The target is a GntR family transcriptional regulator from Propionibacteriales.

Target sequence: MSTPAPSDLPALRLDPASALPVAEQIQVQVVDLVTSGVLPPGRRLPPVRTLAATLGVAPGTVAKAYRGLEQEGFVETAGRNGTVVADQRVEATARTRQQLRAVLQPLLDEGMSSAEVLRLVRSVLGG

Starting nanobody, numbered sequentially along the chain: EVQLVESGGGLVQAGGSLRLSCVASGITISDTATAWYRQPPGNERDWVATIYEDQTDYADSVKGRFTVSRDNAKNTLYLQMNSLEPEDTATYYCWDSREYIWGQGTLVTVSS

Modelled complex:
Amino acid sequence: MSTPAPSDLPALRLDPASALPVAEQIQVQVVDLVTSGVLPPGRRLPPVRTLAATLGVAPGTVAKAYRGLEQEGFVETAGRNGTVVADQRVEATARTRQQLRAVLQPLLDEGMSSAEVLRLVRSVLGG
Amino acid sequence: EVQLVESGGGLVQAGGSLRLSCVASGITISDTATAWYRQPPGNERDWVATIYEDQTDYADSVKGRFTVSRDNAKNTLYLQMNSLEPEDTATYYCWDSREYIWGQGTLVTVSS
């Protein structure tokens, strides 16, 4: 092992009272860290077993979260570096958030409340 | 226009110290996550440290030796490098999350 892997992630906080499964909580929070730049491109994530031990959860739960992050393009496998934050997906997500803001902001400017906007978004997604 | 300009690199003996600066223009770095990267000769660019608000994060290879900080009044990111080793020899770059941009780099050479 030529370079030690990181043992944890910054600001990750699991809520046992949340309705979200733990794997989804990890995934959502890592997405927030990636898209804000707190986890910048190329930053190594901890190995699955290491993060699981740090969080007090099963390794399979962390593995599921990492798989979801990779499927969505937020992380990638980098050989000897393990799992790292992906460059291309973070840029695409930032652009997508800007495009979404450009669609939603006029609705807010016309007087639609944030709650109404959220209900509209939920209905578009089939929820 | 948005620019990041690194400075402070140079030749230093092992065990020595250097402070790198990254001056930003066209963006306000107090509102963003900003980071230092390094590219050793013949190798890929590696993440070194990140600062966002009061939160800092470091690669394990530099923990305890390097400190990232910001001076918001000067819109400047710093990297204080202590106990330098020959393995720290690299071109150091700053990066900003708002525009996903890089500086031009500043070379640090640590001699044994």

All structures and binding effects described here are computed, and none has been tested experimentally.

## Mutant 1: A33 and Y52

Binder A33 in CDR1 rests against target G37, and Y52 in CDR2 against target V38. What happens with A33→I and Y52→W?

Prediction: Affinity is computed to be far lower, and the starting design stays. No reliable binding pose emerges. Both replacements add bulk and may crowd this target loop, though either could be responsible.

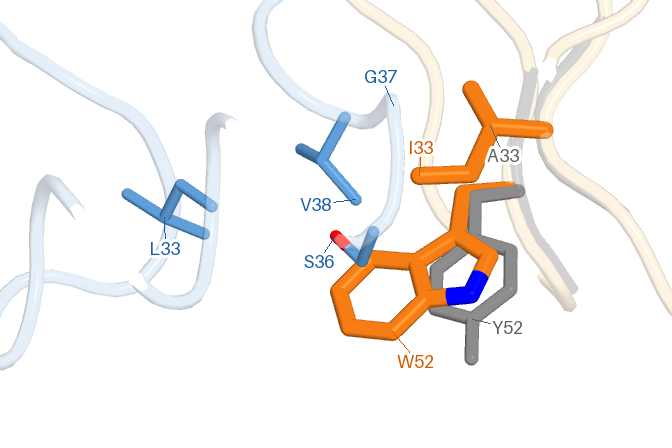
A33→I and Y52→W overlaid on the earlier pose near target G37 and V38, with old side chains gray, new ones orange and target residues blue. The close-ups each come from a single predicted structure, whose polar contacts are dashed; a bond that most other predictions lack is treated as absent in the text.

## Mutant 2: E53 and Q55

In CDR2, binder E53 has no lasting target contact, while Q55 grazes target P10 and A11. How do E53→D and Q55→G fare?

Prediction: The mutant falls far behind the starting design in silico and is dropped. Its placement is uncertain. Such sparse contacts explain little, but glycine may loosen the loop.

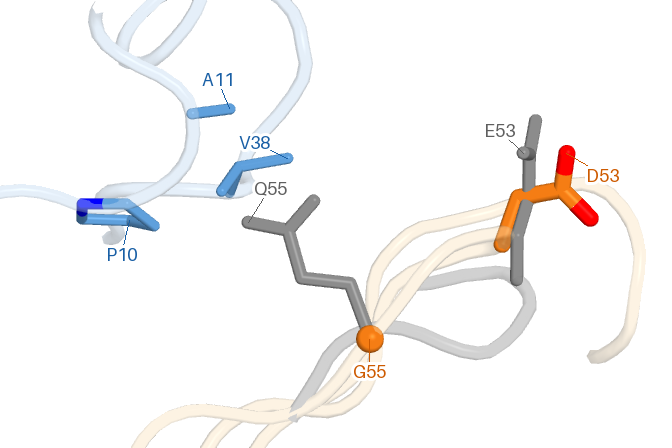
Q55→G and E53→D overlaid on the earlier pose near target P10, A11 and V38.

## Mutant 3: W95

Binder W95 in CDR3 lies against target G37, P40 and P41. What does W95→F do?

Prediction: The mutant is a poorer predicted binder and is not kept. It finds no dependable pose. Prolines stack well against aromatic faces, and the smaller ring probably covers less of this pair.

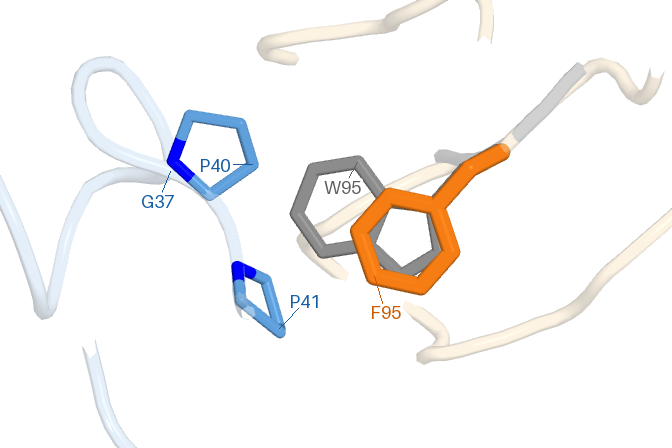
W95→F overlaid on the earlier pose beside target G37, P40 and P41.

## Mutant 4: D31, T34 and D54

Binder D31 and T34 in CDR1, and D54 in CDR2, make no persistent target contact. What follows from D31→N, T34→S and D54→G?

Prediction: Predicted affinity is lower, so the starting design remains. The modeled pose is unreliable, and the contacts offer no explanation.

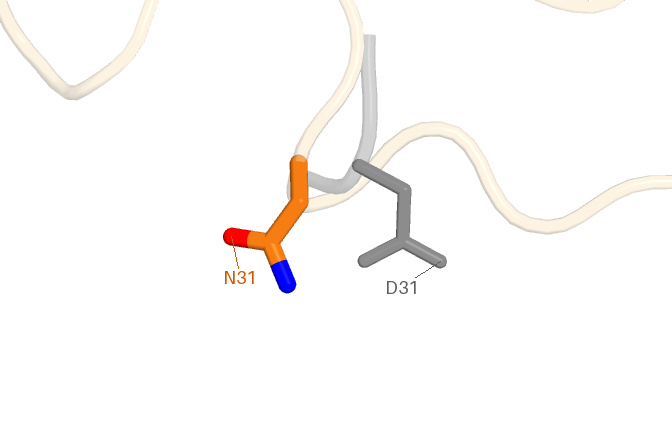
D31→N, with no target residue close enough to draw.

## Mutant 5: S97

Binder S97 in CDR3 hydrogen-bonds to the backbone of target S36. What is the effect of S97→N?

Prediction: This mutant is predicted to bind much more weakly and is set aside. Its pose is unresolved. The longer amide may not find a workable orientation among its current neighbors.

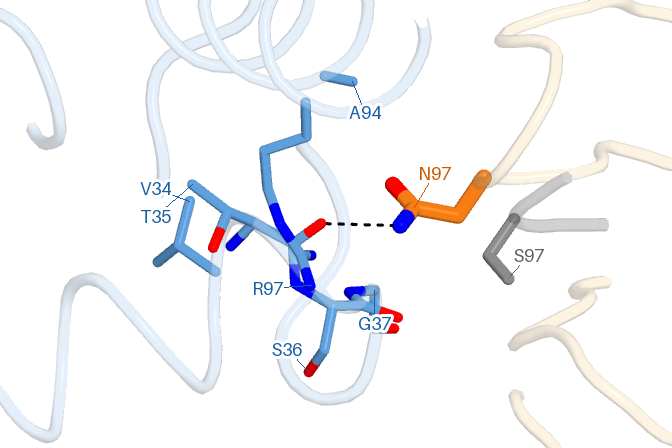
S97→N near target T35, S36, G37 and R97.

## Mutant 6: Q55 and R98

Binder Q55 brushes target P10 and A11, and R98 in CDR3 has no stable contact. How do Q55→R and R98→L compare with the start?

Prediction: Predicted affinity is higher, making this the best design so far. R55 only skims target A11, while the backbone of L98 hydrogen-bonds to target R97. Removing a positive charge near target R97 and R101 plausibly helps, although the two replacements are not separated.

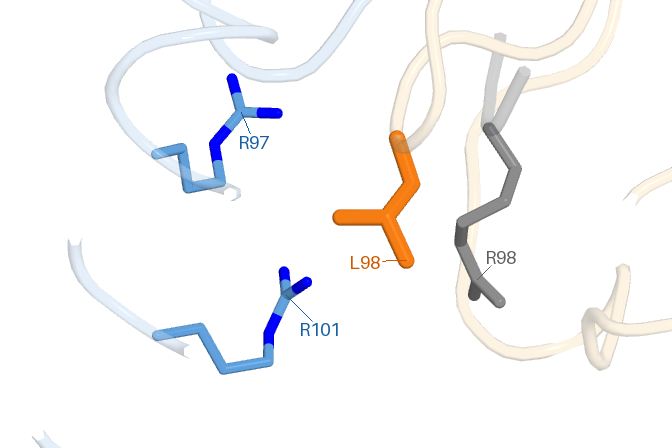
R98→L beside target R97 and R101.

## Mutant 7: T50, Y52 and E99

Binder T50 in CDR2 lightly touches target G37, V38 and P40. Y52 contacts target V38, and E99 in CDR3 hydrogen-bonds to target Q98. What comes of T50→L, Y52→M and E99→L?

Prediction: The mutant badly underperforms the best design so far in silico and is discarded. No trustworthy pose appears. Added bulk at 50, the lost ring at 52 or the lost carboxylate at 99 could each contribute.

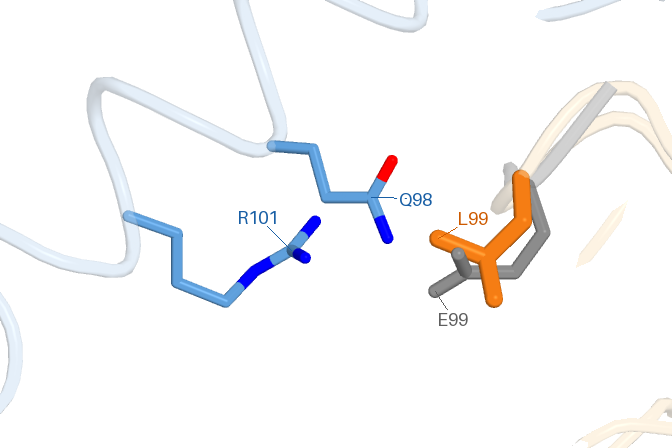
E99→L overlaid on the earlier pose near target Q98 and R101.

## Mutant 8: D31

Binder D31 has no regular contact with the target. What does D31→N do by itself?

Prediction: The mutant is predicted to bind more tightly and is carried forward. N31 also stays clear of the target, but binder E99 gains a salt bridge with target R101. Any link between the two is indirect. The setback in mutant 4 may therefore have come from the other replacements or the different background.

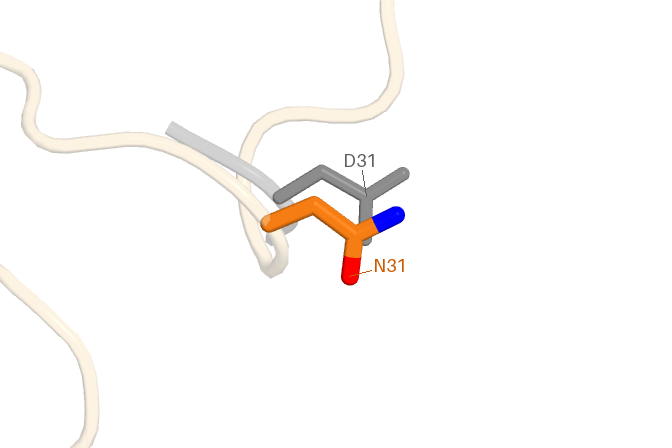
D31→N, too far from the target for any of its residues to appear.

## Mutant 9: Y100

Binder Y100 in CDR3 hydrogen-bonds to target D87 and sits against target V90, E91 and A94. How does Y100→K fare?

Prediction: Computed affinity is far lower, and mutant 8 stays. The pose shifts, with K100 hydrogen-bonding to target Q88 and approaching the like charge of target R95. Binder W95 gains contact with target G37, but L98 loses its hydrogen bond and E99 its salt bridge. Despite the acidic residues nearby, lysine seems unable to replace the ring's broad contact.

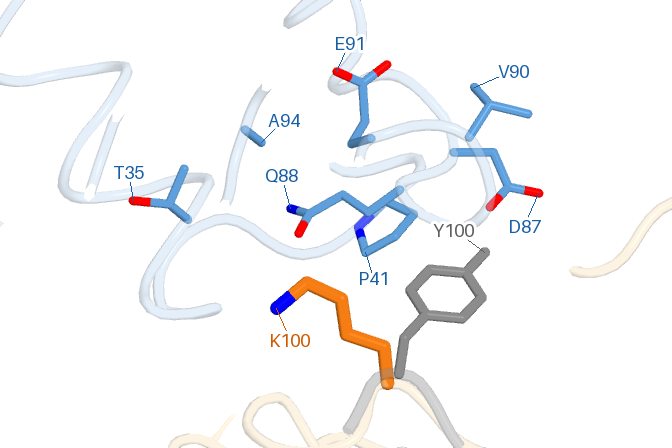
Y100→K among target D87, Q88, V90, E91 and A94.

## Mutant 10: R55 and L98

Binder R55 grazes target A11 and V38. L98 leans on target R97 and bonds to it through its own backbone. What happens with R55→G and L98→R?

Prediction: A much poorer predicted binder results, and it is not kept. Its position on the target is uncertain. Arginine returns positive charge to a basic patch, and glycine may loosen CDR2, as suspected in mutant 2.

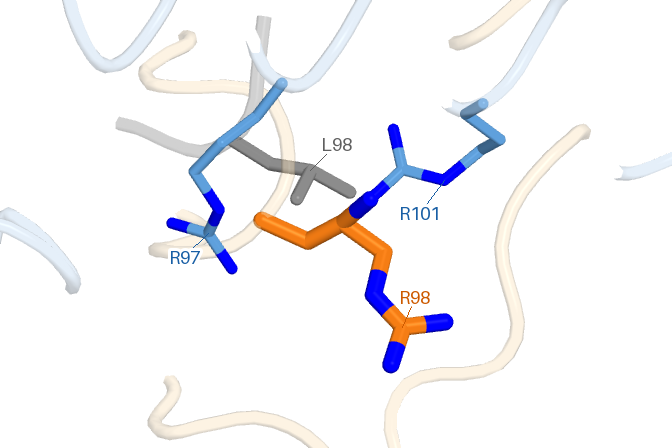
L98→R beside target R97 and R101.

## Mutant 11: S30, T50 and S97

Binder S30 in CDR1 has no consistent contact, T50 skims target G37, V38 and P40, and S97 bonds to the backbone of target S36. What do S30→R, T50→V and S97→N do together?

Prediction: The mutant outperforms mutant 8 in silico and becomes the best design so far. R30 makes no lasting contact, while nonpolar V50 settles against target P40. N97 hydrogen-bonds to the backbone of target T35 and S36, touches target G37, and bonds through its own backbone to target R97. Binder Y100 trades packing against target A94 for D87.

An amide suits the exposed carbonyls at a helix end. Given mutant 5, its value seems to depend on the rest of the binder, and this mutant cannot apportion the credit.

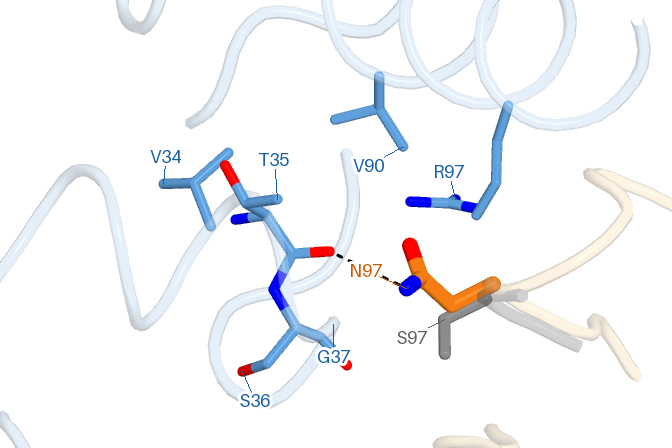
S97→N beside target T35, S36, G37 and R97.

## Mutant 12: Y100

Binder Y100 now hydrogen-bonds to target D87 and lies along D87, V90 and E91. What does Y100→T do?

Prediction: Predicted affinity is much lower, so mutant 11 stays. T100 touches target V90 and A94 but has no bond to D87. Binder W95 loses contact with target V90, and E99 loses a hydrogen bond to target Q98. Like lysine, threonine probably cannot supply both a broad ring and a far-reaching hydroxyl.

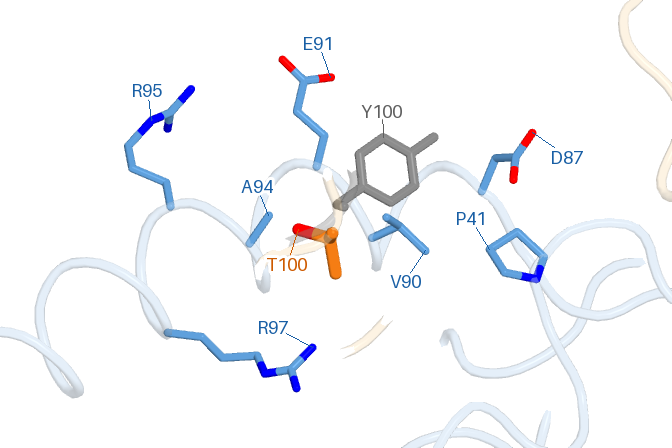
Y100→T near target D87, V90, E91 and A94.

## Mutant 13: Y58 and W95

Binder Y58 in CDR2 has no stable contact, while W95 covers target P40, P41 and V90. How do Y58→F and W95→M fare?

Prediction: The mutant is expected to bind more weakly and is dropped. F58 stays off the target, and M95 retains only target P41. Binder N97 exchanges its hydrogen bonds for one to the backbone of target G37 and touches P40, while L98 meets target S36. Together with mutant 3, this suggests that tryptophan's size matters, though Y58→F may contribute.

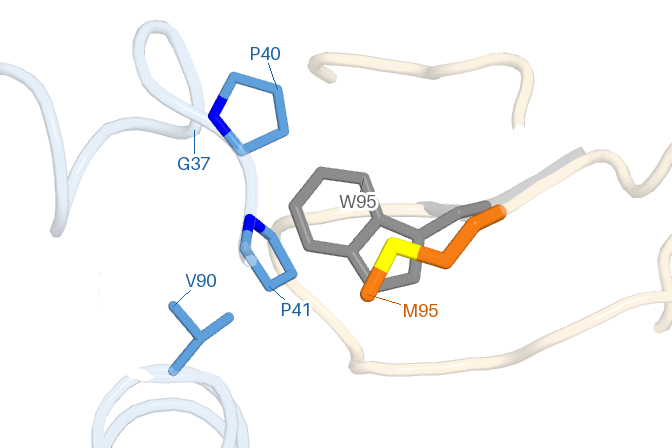
W95→M beside target G37, P40, P41 and V90.

## Mutant 14: N97 and L98

Binder N97 bonds to target T35, S36 and R97 and touches G37, while L98 rests on and bonds to target R97. What follows from N97→S and L98→R?

Prediction: It underperforms in silico, leaving mutant 11 in place. S97 keeps only the bond to target S36. Binder R98 retains the backbone bond but brings like charge near target R101. Both effects probably outweigh a new backbone bond from binder Y100 to target R95.

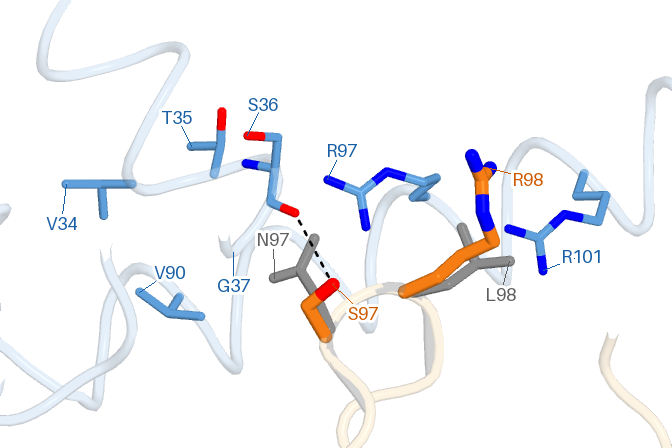
N97→S and L98→R near target T35, S36, R97 and R101.

## Mutant 15: N97

Binder N97 sits against target G37, hydrogen-bonding to target T35, S36 and R97. What is the effect of N97→Y?

Prediction: Modeled binding is far weaker, and the mutant is discarded. It has no convincing pose. Tyrosine is probably too bulky to tuck against the target backbone, and it lacks the amide.

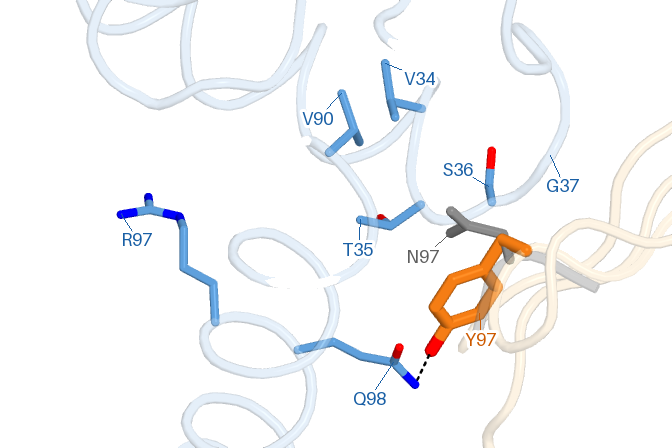
N97→Y near target T35, S36, G37 and R97.

## Mutant 16: V50, N97 and L98

Binder V50 meets target P40, N97 contacts target T35, S36, G37 and R97, and L98 rests on target R97. What happens with V50→T, N97→S and L98→R?

Prediction: This is a poorer predicted binder than mutant 11, which stays. T50 merely brushes target G37, V38 and P40, and binder Y37 no longer packs against target P41. S97 and R98 behave as in mutant 14, which also lost ground, so valine's own contribution remains unclear.

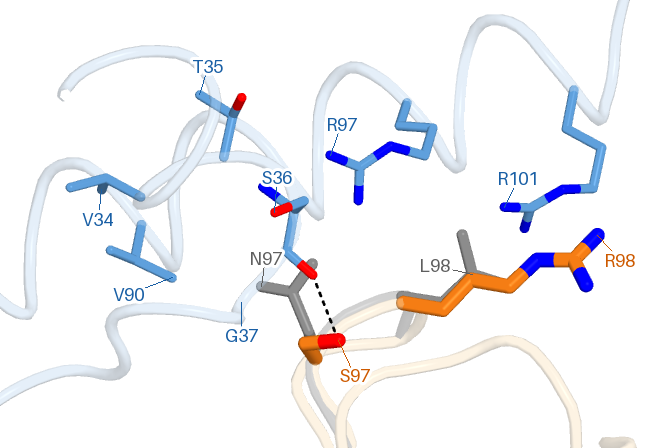
N97→S and L98→R beside target S36, G37, R97 and R101.

## Mutant 17: N97

Binder N97 links the backbone of target T35 and S36 with target G37 and R97. What does N97→S do alone?

Prediction: Predicted affinity is lower, and the replacement is not kept. Serine retains only the bond to target S36. This isolates a benefit of asparagine in this background, probably from its wider hydrogen bonding.

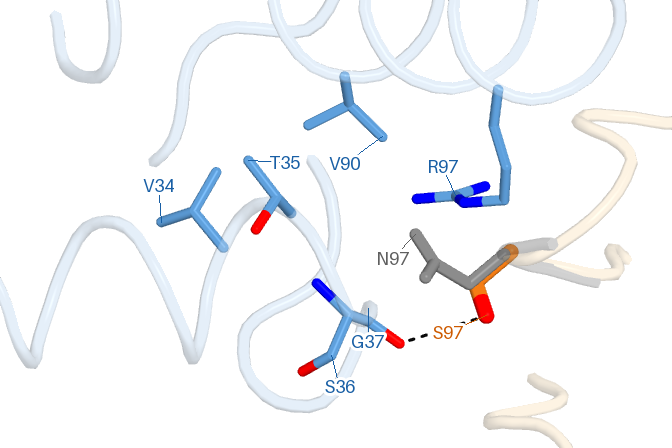
N97→S beside target T35, S36, G37 and R97.

## What the predictions favor

Mutant 11 is the best design overall, carrying S30→R, D31→N, T50→V, Q55→R, S97→N and R98→L. Its modeled interface is confident, and it is predicted to bind far more tightly than the start.

Final sequence: EVQLVESGGGLVQAGGSLRLSCVASGITIRNTATAWYRQPPGNERDWVAVIYEDRTDYADSVKGRFTVSRDNAKNTLYLQMNSLEPEDTATYYCWDNLEYIWGQGTLVTVSS

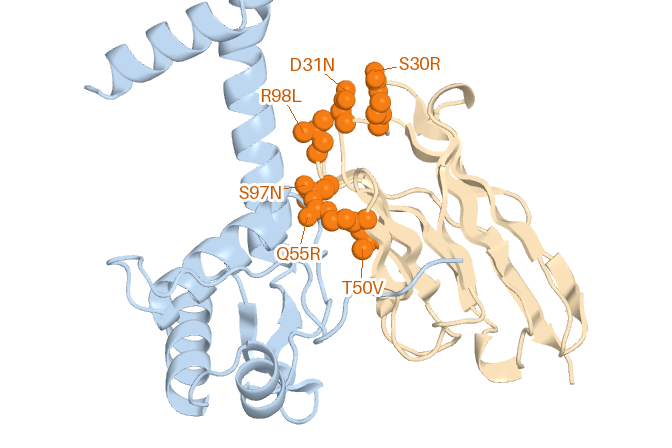
The final complex, with the target pale blue, the binder pale orange and side chains that differ from the start as orange spheres.

Against the target loop from G37 to R43, the predictions favor aromatic and compact nonpolar side chains. Binder W95 covers P40 and P41, joined by V50 and the framework residues Y37 and W47. Binder A33 and Y52 meet target G37 and V38, and D57 forms a salt bridge with target R43. Y37, W47 and D57 were never varied, so their roles rest on the modeled contacts alone.

Along the target helices, the predictions favor tyrosine at binder position 100, facing D87, V90 and E91, and an acidic residue at 99, facing Q98 and R101. Uncharged leucine at 98 appears to suit the basic patch at target R97 and R101. Asparagine at 97 suits the backbone of target T35 and S36, but only in the later background. Asparagine is also favored over aspartate at binder position 31, for reasons the contacts leave open.

The predictions argue against shrinking binder W95, replacing Y100 with lysine or threonine, or putting a large ring at 97. Arginine at 98, glycine at 55 and added bulk at 33, 50 or 52 also look unfavorable, though each was assessed only alongside other replacements.